# Changing a nanobody against a GCN5-related N-acetyltransferase

The target was a bacterial GCN5-related N-acetyltransferase.

Target sequence: MDIKNTDSFKVDFSKVDIIPATLSHCESLMEFGRELPSFYSNIEFLKKDLFDPLKCFFVAIYEDLVVGFISFFKLYDEIHLAYIYVKRDFRNFGLGKRLFKFAYDKFYLKGKEIWLEVETTNTAACLFYTKLGFRIVYKRKNYYGENKDAWIMKREA

Starting nanobody, numbered sequentially along its chain: DVQLVESGGGLVQPGGSLRLSCAASGRSFSDLDYGWFRQAPGKAREFVVAIGPDGDTLDAVSLEGRFTISRDNAKNTVYLQINSLRPEDTAVYYCASRPAVKGLLLGVVTHPEYWGQGTLVTVSS

Backbone model:
């Protein structure tokens, strides 16, 4: 029939649970955050933000390991998808979309427009956000440093 | 409060350039976001470009980088440089402002508070 890439690990994605982040997850989030632009430089700032009612953090758990997370921030009148990360071995199986839907429902985002920024060279993330209903509307020059521009993307309410 | 007065509009040929000015008065210039919007005949008003207190800018992607905003805090003036003008750039150009707020977007983009009366730019052969 067909030959799947059998050098892939075996994951039962039905056993991935999504739960609110706790202090015990912060070390894992800091590790993932090294791959994210503008993530927390100090774990104590992350720990403080876990208790901010205007911010949410949800983690994806598989066999007691954190394998991804998402965060939304409510900033003034804006709702921002601040972070989303999925470990490489767990990518392309819909976990990012599951994280988005879970957090969207739990943080009461229905009926609200959502904003995000993404580096203009990050084509994979841009495609992922487009599939979630985001579209590019603005460019913010040098947002990530010299000659590192951001697309500002919007998801309609 | 803040008062904004645009100037520099006029008739220009395709491919030309034009610089608009927005003179601001009232509260402290350095604490405000500024933006340029435009409204073509029969169309909704649309965002063009904005600049924050620290000089960071936000551009509408659809306008292909032909519009450059700058600010001169000493003169309380914001500028819009328009290059490679096209007939579809014909519009009334409005300066807008508001007190700066922390966020991913400049606040003037989503919640402008003060508006000028506009200056007409006409691009025709």
């Amino acid at each position: 029939m067909d030959i799947k890439n059998t050098d892939s690990f075996k994951v039962d994605f039905s056993k991935v649970d999504i739960i609110p982040a706790t202090l015990s997850h912060c070390e894992s989030l800091m590790e993932f955050g090294r791959e994210l632009p503008s993530f927390y430089s100090n774990i104590e700032f992350l720990k403080k933000d876990l208790f901010d009612p205007l911010k949410c953090f949800f983690v994806a758990i598989y066999e007691d390991l954190v394998v991804g997370f998402i965060s939304f921030f409510k900033l003034y009148d804006e709702i921002h998808l601040a972070y989303i990360y999925v470990k490489r071995d767990f990518r392309n199986f819909g976990l990012g979309k599951r994280l988005f839907k879970f957090a969207y429902d739990k943080f009461y985002l229905k009926g609200k427009e959502i904003w995000l920024e993404v580096e203009t060279t990050n084509t994979a993330a841009c495609l992922f956000y487009t599939k979630l209903g985001f579209r590019i509307v603005y460019k913010r020059k040098n947002y990530y440093g010299e000659n590192k521009d951001a697309w500002i993307m919007k998801r309609e309410a | 409060d803040v008062q904004l007065v645009e100037s520099g509009g006029g008739l220009v040929q395709p491919g030309g350039s034009l610089r608009l000015s927005c003179a601001a008065s009232g509260r402290s210039f350095s604490d405000l976001d500024y933006g340029w919007f435009r409204q073509a005949p029969g169309k909704a008003r649309e965002f063009v470009v904005a600049i924050g207190p620290d000089g960071d800018t936000l551009d509408a992607v659809s306008l292909e980088g032909r519009f450059t905003i700058s600010r001169d805090n000493a003169k309380n003036t914001v500028y819009l440089q328009i290059n490679s003008l096209r007939p579809e750039d014909t519009a009334v150009y409005y300066c807008a402002s508001r007190p700066a707020v922390k966020g991913l977007l400049l606040g003037v983009v989503t919640h402008p508070e003060y508006w000028g009366q506009g200056t007409l730019v006409t691009v025709s052969s």

All structures and outcomes described here were computed, and none was measured in an experiment.

## Trial 1: D59R/L104S/L105M

D59R/L104S/L105M left predicted affinity about the same, so the starting design remained the baseline. In the binder's CDR2 loop, R59 kept a backbone hydrogen bond with target K139, but lost the salt bridge to K141 and brought a like charge near K139.

In CDR3, serine gave up L104's packing against target H80, E117 and Y143, while M105 lay against R140 instead of E78, W115 and Y138. New contacts may have compensated: binder V101 reached target Y76, and binder L106 covered W115 and Y138.

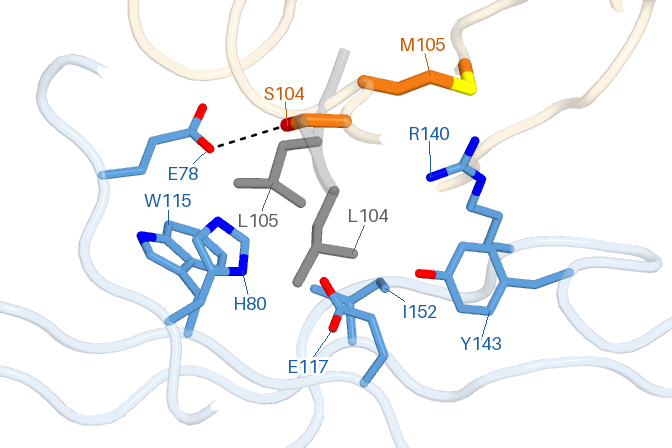
L104S and L105M near target E78, H80, W115, R140 and Y143, with old side chains gray, new ones orange and target residues blue. In every panel, a dashed line is a polar contact in that particular model; the text counts only contacts that most of the models share.

## Trial 2: L104N/L105Q

L104N/L105Q was predicted to destabilize the complex. The two CDR3 leucines had rested against a largely aromatic target surface, including H80, W115, Y138 and Y143. Amides are costlier to strip of water and may have suited it poorly, although the variant could not be placed reliably enough to tell.

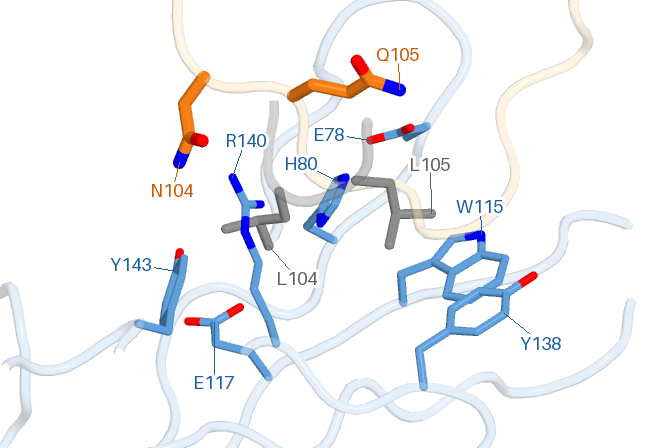
L104N and L105Q laid onto the baseline's pose, near target H80, W115, Y138 and Y143.

## Trial 3: D56E/T57A/L105E

With D56E/T57A/L105E, predicted affinity was far lower. In the baseline, binder D56 formed a salt bridge with target R140, binder T57 only grazed the surface, and binder L105 lay against target E78, W115 and Y138. No dependable pose emerged for the variant. Replacing a leucine with an acid near E78 was a plausible cause, but the three changes were not separated.

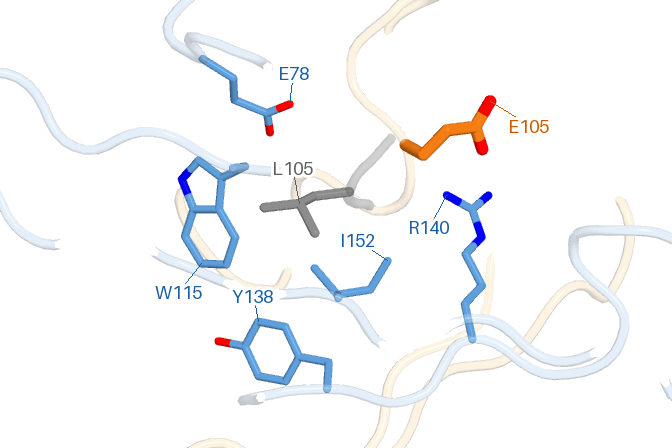
L105E laid onto the baseline's pose, near target E78, W115, Y138 and R140.

## Trial 4: D56S

D56S was predicted to be tolerated, with no gain, and was not kept. The salt bridge from this CDR2 position to target R140 became a hydrogen bond to the same residue, suggesting that a negative charge was not essential here.

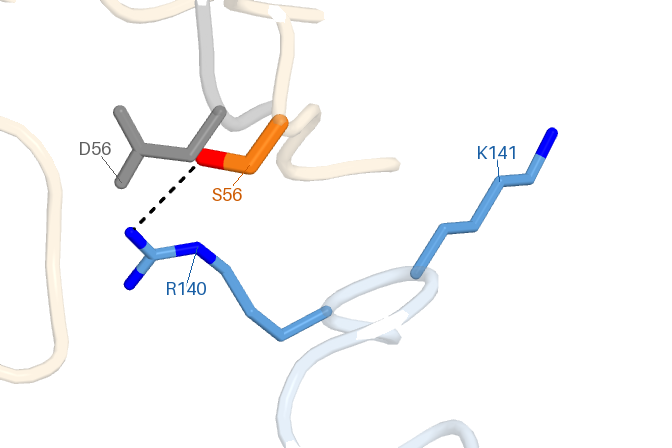
D56S beside target R140 and K141.

## Trial 5: D59I/L106E

The pair D59I/L106E was predicted to be damaging. Binder D59 had held target K139 through its backbone and K141 through its charge, while binder L106 only brushed target R140. The variant's placement was uncertain, so its contacts could not show whether the branched isoleucine, the new acid or both were responsible.

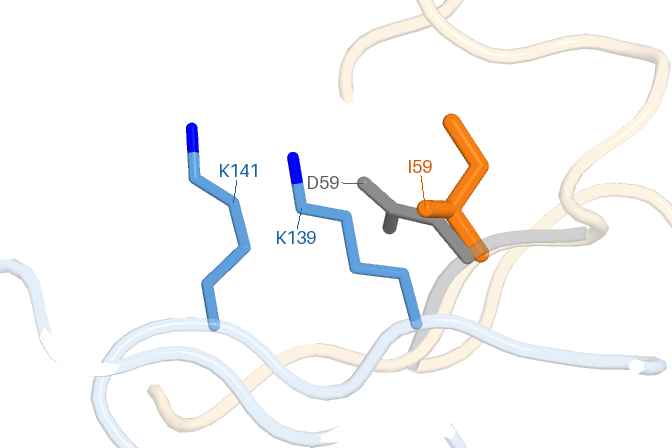
D59I beside target K139 and K141.

## Trial 6: G107R

G107R was predicted to stabilize the complex and became the new baseline. The CDR3 glycine had made no lasting contact. Arginine lay against target Y76 and formed salt bridges with D77 and E78, a natural match between a long, positive side chain and an aromatic ring next to two acids.

The pose also shifted. Binder L106 settled onto target W115 and Y138, and binder T110 gained a hydrogen bond to E78. Meanwhile, binder L104 let go of target E117 and R140, and binder L105 left W115. The benefit may therefore have included this rearrangement as well as the arginine's own contacts.

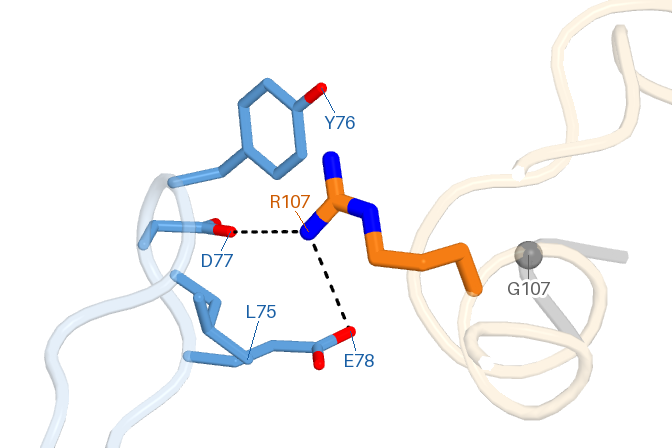
G107R beside target L75, Y76, D77 and E78.

## Trial 7: G52D/L104R

Predicted affinity was higher with G52D/L104R, and both changes joined G107R in the baseline. In CDR2, where glycine had no stable contact, D52 formed a salt bridge with target R140, while binder D56 lost its own. In CDR3, L104 had been only skimming target L75, whereas R104 paired with E78. Each new charge met an opposite one, so either or both could have helped.

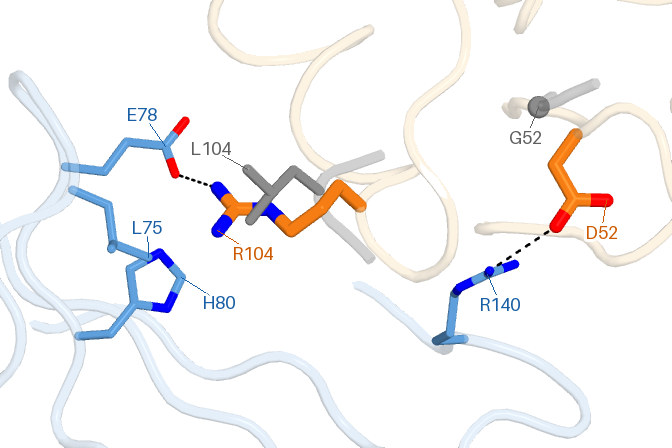
G52D and L104R with target L75, E78, H80 and R140.

## Trial 8: D59S/L106I

D59S/L106I lowered predicted affinity. Binder S59 preserved the backbone bond to target K139 but lost the salt bridge to K141. Binder I106 touched target W115 and Y138, as leucine had. Since the same bridge had been lost without net cost in trial 1, the contacts did not fully explain the result. Isoleucine, which branches closer to the backbone, may have fitted the rings less well.

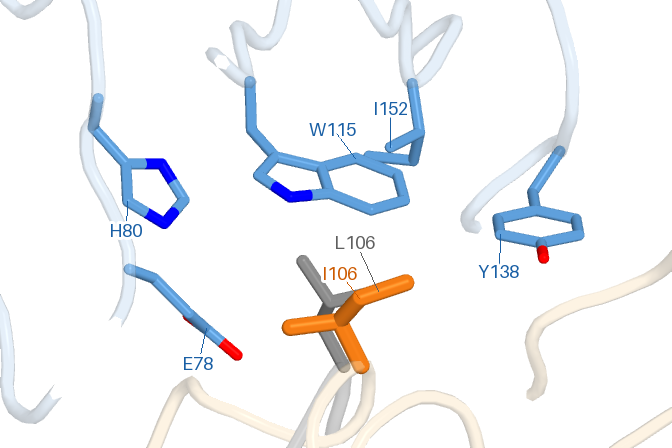
L106I among target E78, H80, W115, Y138 and I152.

## Trial 9: L58Y

The single change L58Y was predicted to be severely damaging. This CDR2 leucine had nestled against target Y138 and R140, next to the backbone bond made by binder D59. With tyrosine, no trustworthy pose was found. The larger, rigid ring may have been too bulky for a spot where the two backbones ran close together.

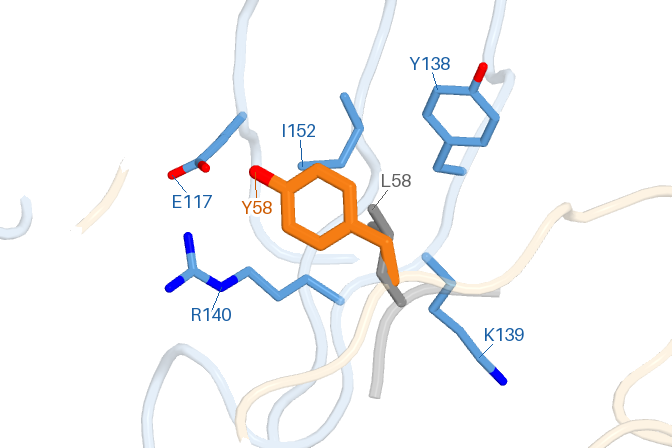
L58Y near target E117, Y138, R140 and I152.

## Trial 10: L32Y/V101E/G103N

L32Y/V101E/G103N was predicted to be advantageous, and all three changes were carried forward. Neither position 32 in CDR1 nor 101 in CDR3 made a persistent target contact before or after, and binder N103 only glanced off target R140 and Y143. Elsewhere, binder L106 gained contact with target I152, while binder R104 lost its bridge to target E78. These contacts offered no clear explanation, though an indirect effect on loop shape was possible.

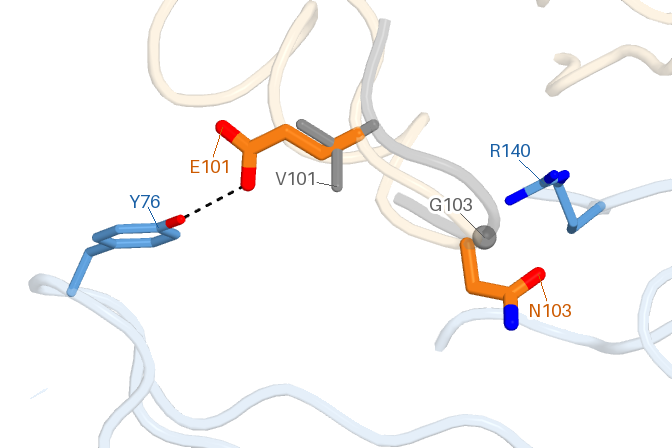
G103N and V101E with target Y76 and R140.

## Trial 11: D52H/R107N

Predicted affinity was lower after D52H/R107N. Binder H52 no longer engaged target R140. Binder N107 kept only a faint contact with target Y76, where arginine had lain against the ring and paired with E78. Binder R104 and L106 also lost their respective contacts with target L75 and I152. Removing two charge pairs probably contributed, but neither change could be blamed alone.

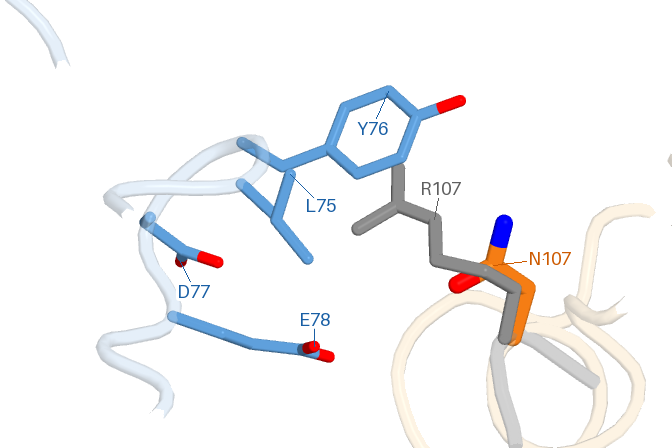
R107N beside target L75, Y76, D77 and E78.

## Trial 12: D52L

D52L was predicted to destabilize the complex greatly. Leucine hardly reached target R140, aspartate's salt-bridge partner. Binder A60, L106 and T110 lost packing against target Y138, I152 and E78, respectively, although binder R104 gained contact with Y76. The histidine variant had also lacked the bridge and suffered less, so a hydrophobic side chain here may have unsettled the wider interface.

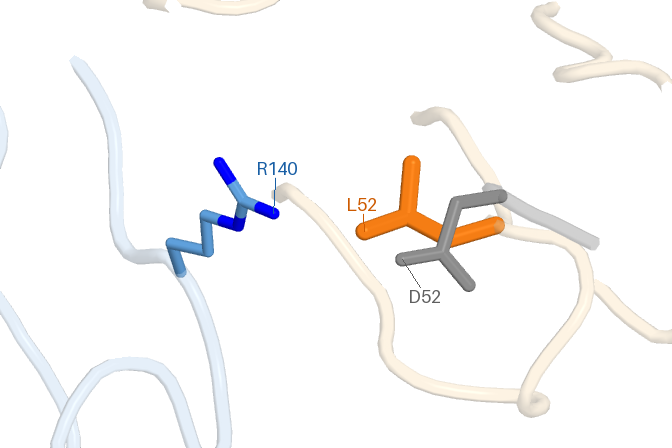
D52L beside target R140.

## Trial 13: T57Y/L58D

T57Y/L58D gave a much lower predicted affinity. In the baseline, binder T57 shared a backbone hydrogen bond with target K141, and binder L58 covered target Y138 and R140. The variant had no reliable pose. An acid near R140 might have looked attractive, but aspartate probably could not replace leucine's nonpolar surface against Y138. The bulky tyrosine at 57 may also have interfered.

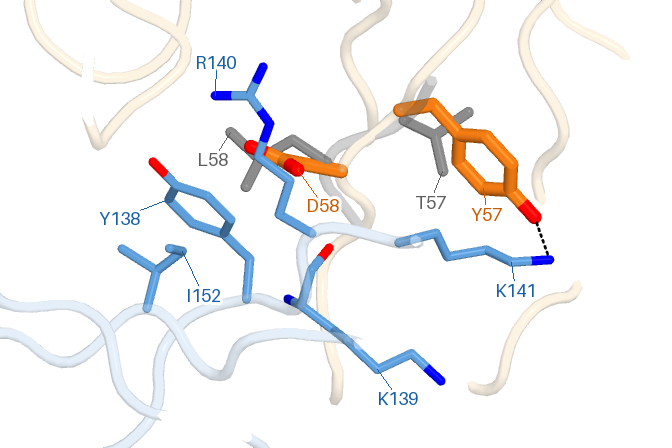
L58D and T57Y near target Y138, K139, R140 and K141.

## Trial 14: D59Q

Predicted affinity hardly moved with D59Q, and the baseline stood. By this stage, binder D59 no longer formed a salt bridge with target K141. Its remaining link was the backbone hydrogen bond to K139, which glutamine preserved, probably explaining the tolerance.

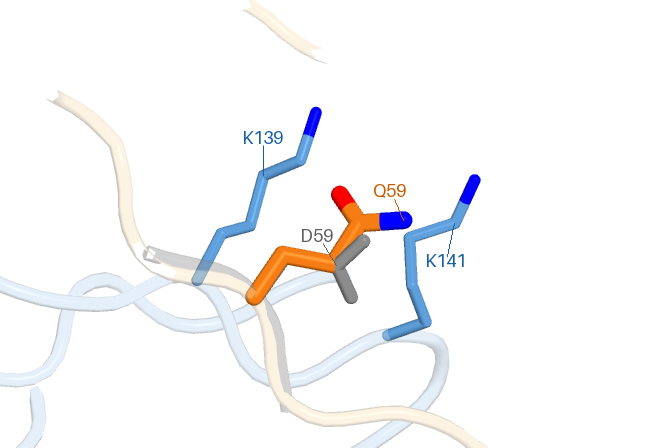
D59Q beside target K139 and K141.

## Trial 15: Y32N/A100S

Y32N/A100S was predicted to be neutral and was not adopted. Neither the CDR1 nor the CDR3 position engaged the target before or after, and binder L106 lost its contact with target I152 at no evident cost. This suggested that the tyrosine introduced in trial 10 was dispensable.

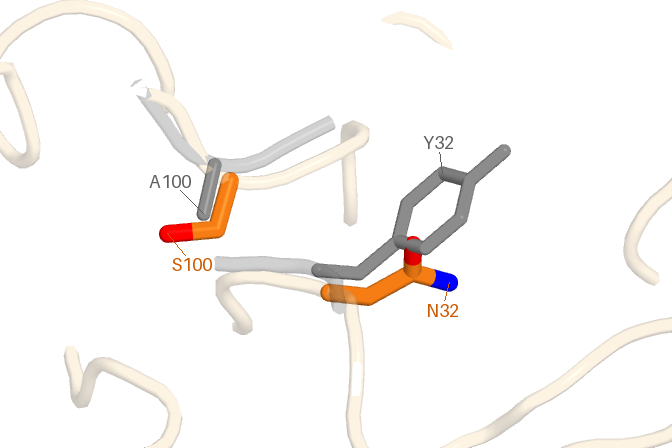
Y32N and A100S, with no target residue near enough to be drawn.

## Trial 16: R104M/L105E

R104M/L105E was predicted to be highly damaging. Binder M104 touched target Y76, whereas arginine had touched L75. Binder E105 stayed against target R140 and even added a salt bridge, but binder T110 lost its packing against target E78 and W115.

Together, the changes made CDR3 more negative near the target's acidic D77 and E78, which may have outweighed the new bridge. Both variants containing L105E fared very poorly, although that change was never tried alone.

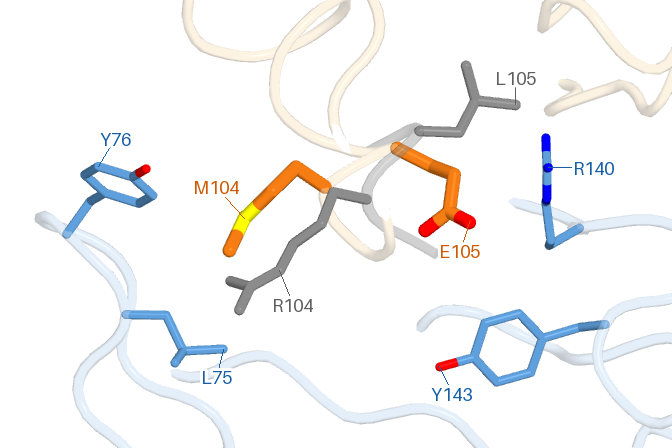
L105E and R104M with target L75, Y76, R140 and Y143.

## Trial 17: D56N/L58I

D56N/L58I was predicted to be tolerated, leaving the baseline in place. Binder N56 lost aspartate's hydrogen bond to target N142, while binder I58 kept the contacts with target Y138 and R140 and added I152. Elsewhere in the binder, D52 lost its salt bridge to R140, L105 its packing there, and L106 its contact with I152. The bridge was thus not indispensable, perhaps because isoleucine's extra packing compensated.

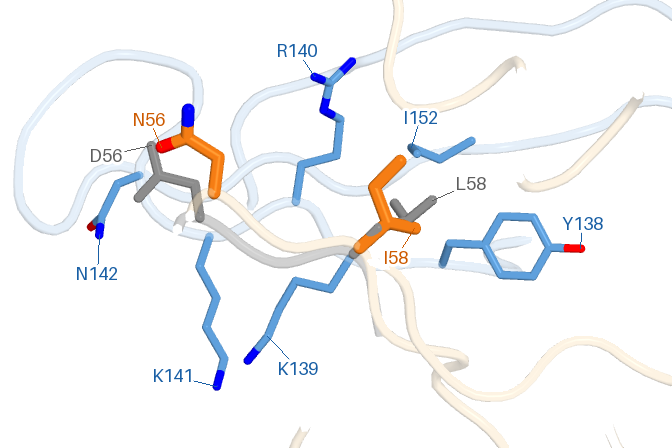
L58I and D56N near target Y138, R140, N142 and I152.

## The final design

The best design was the baseline established in trial 10, carrying L32Y/G52D/V101E/G103N/L104R/G107R. Its predicted affinity was far higher than that of the starting nanobody, and its interface was modelled with moderate confidence.

Final sequence: DVQLVESGGGLVQPGGSLRLSCAASGRSFSDYDYGWFRQAPGKAREFVVAIDPDGDTLDAVSLEGRFTISRDNAKNTVYLQINSLRPEDTAVYYCASRPAEKNRLLRVVTHPEYWGQGTLVTVSS

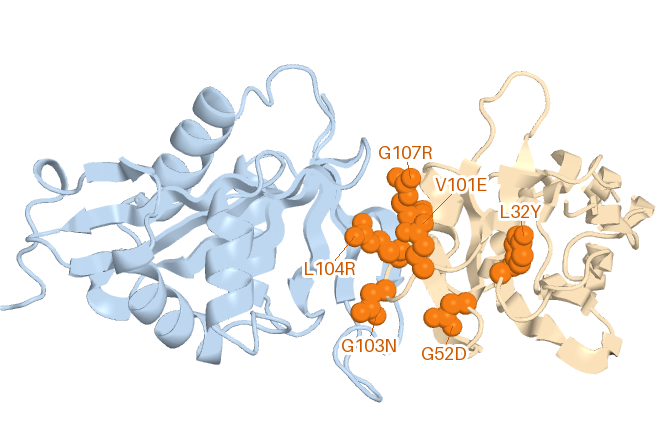
The final complex, with the target pale blue, the binder pale orange and side chains that differ from the start as orange spheres.

## What this target wants from a binder

The predictions favored nonpolar packing around target Y138, supplied by binder F47, L58, A60, V61, L106 and V109, with L106 also covering target W115. Position 58 suited a medium-sized aliphatic side chain, leucine or isoleucine. Alongside this patch, binder T57, D59 and V61 bonded backbone to backbone with target K141, K139 and V137. Position 59 accepted glutamine, though variants containing serine or isoleucine there had lower predicted affinity.

Around that core, the predictions favored complementary charges. Arginine at binder 107, facing target Y76 and the acidic D77 and E78, was the only change shown to raise predicted affinity on its own. Binder T110 and H111 added hydrogen bonds to the same acids. Opposite target R140, aspartate was the best residue tried at binder 52, whereas positions 32 and 56 appeared permissive.

The predictions argued against tyrosine at binder 58 and leucine at 52. With less certainty, because other changes came along, they also disfavored acids at 58, 105 and 106, isoleucine at 106, paired amides at 104 and 105, and giving up the charges at 52 and 107 together.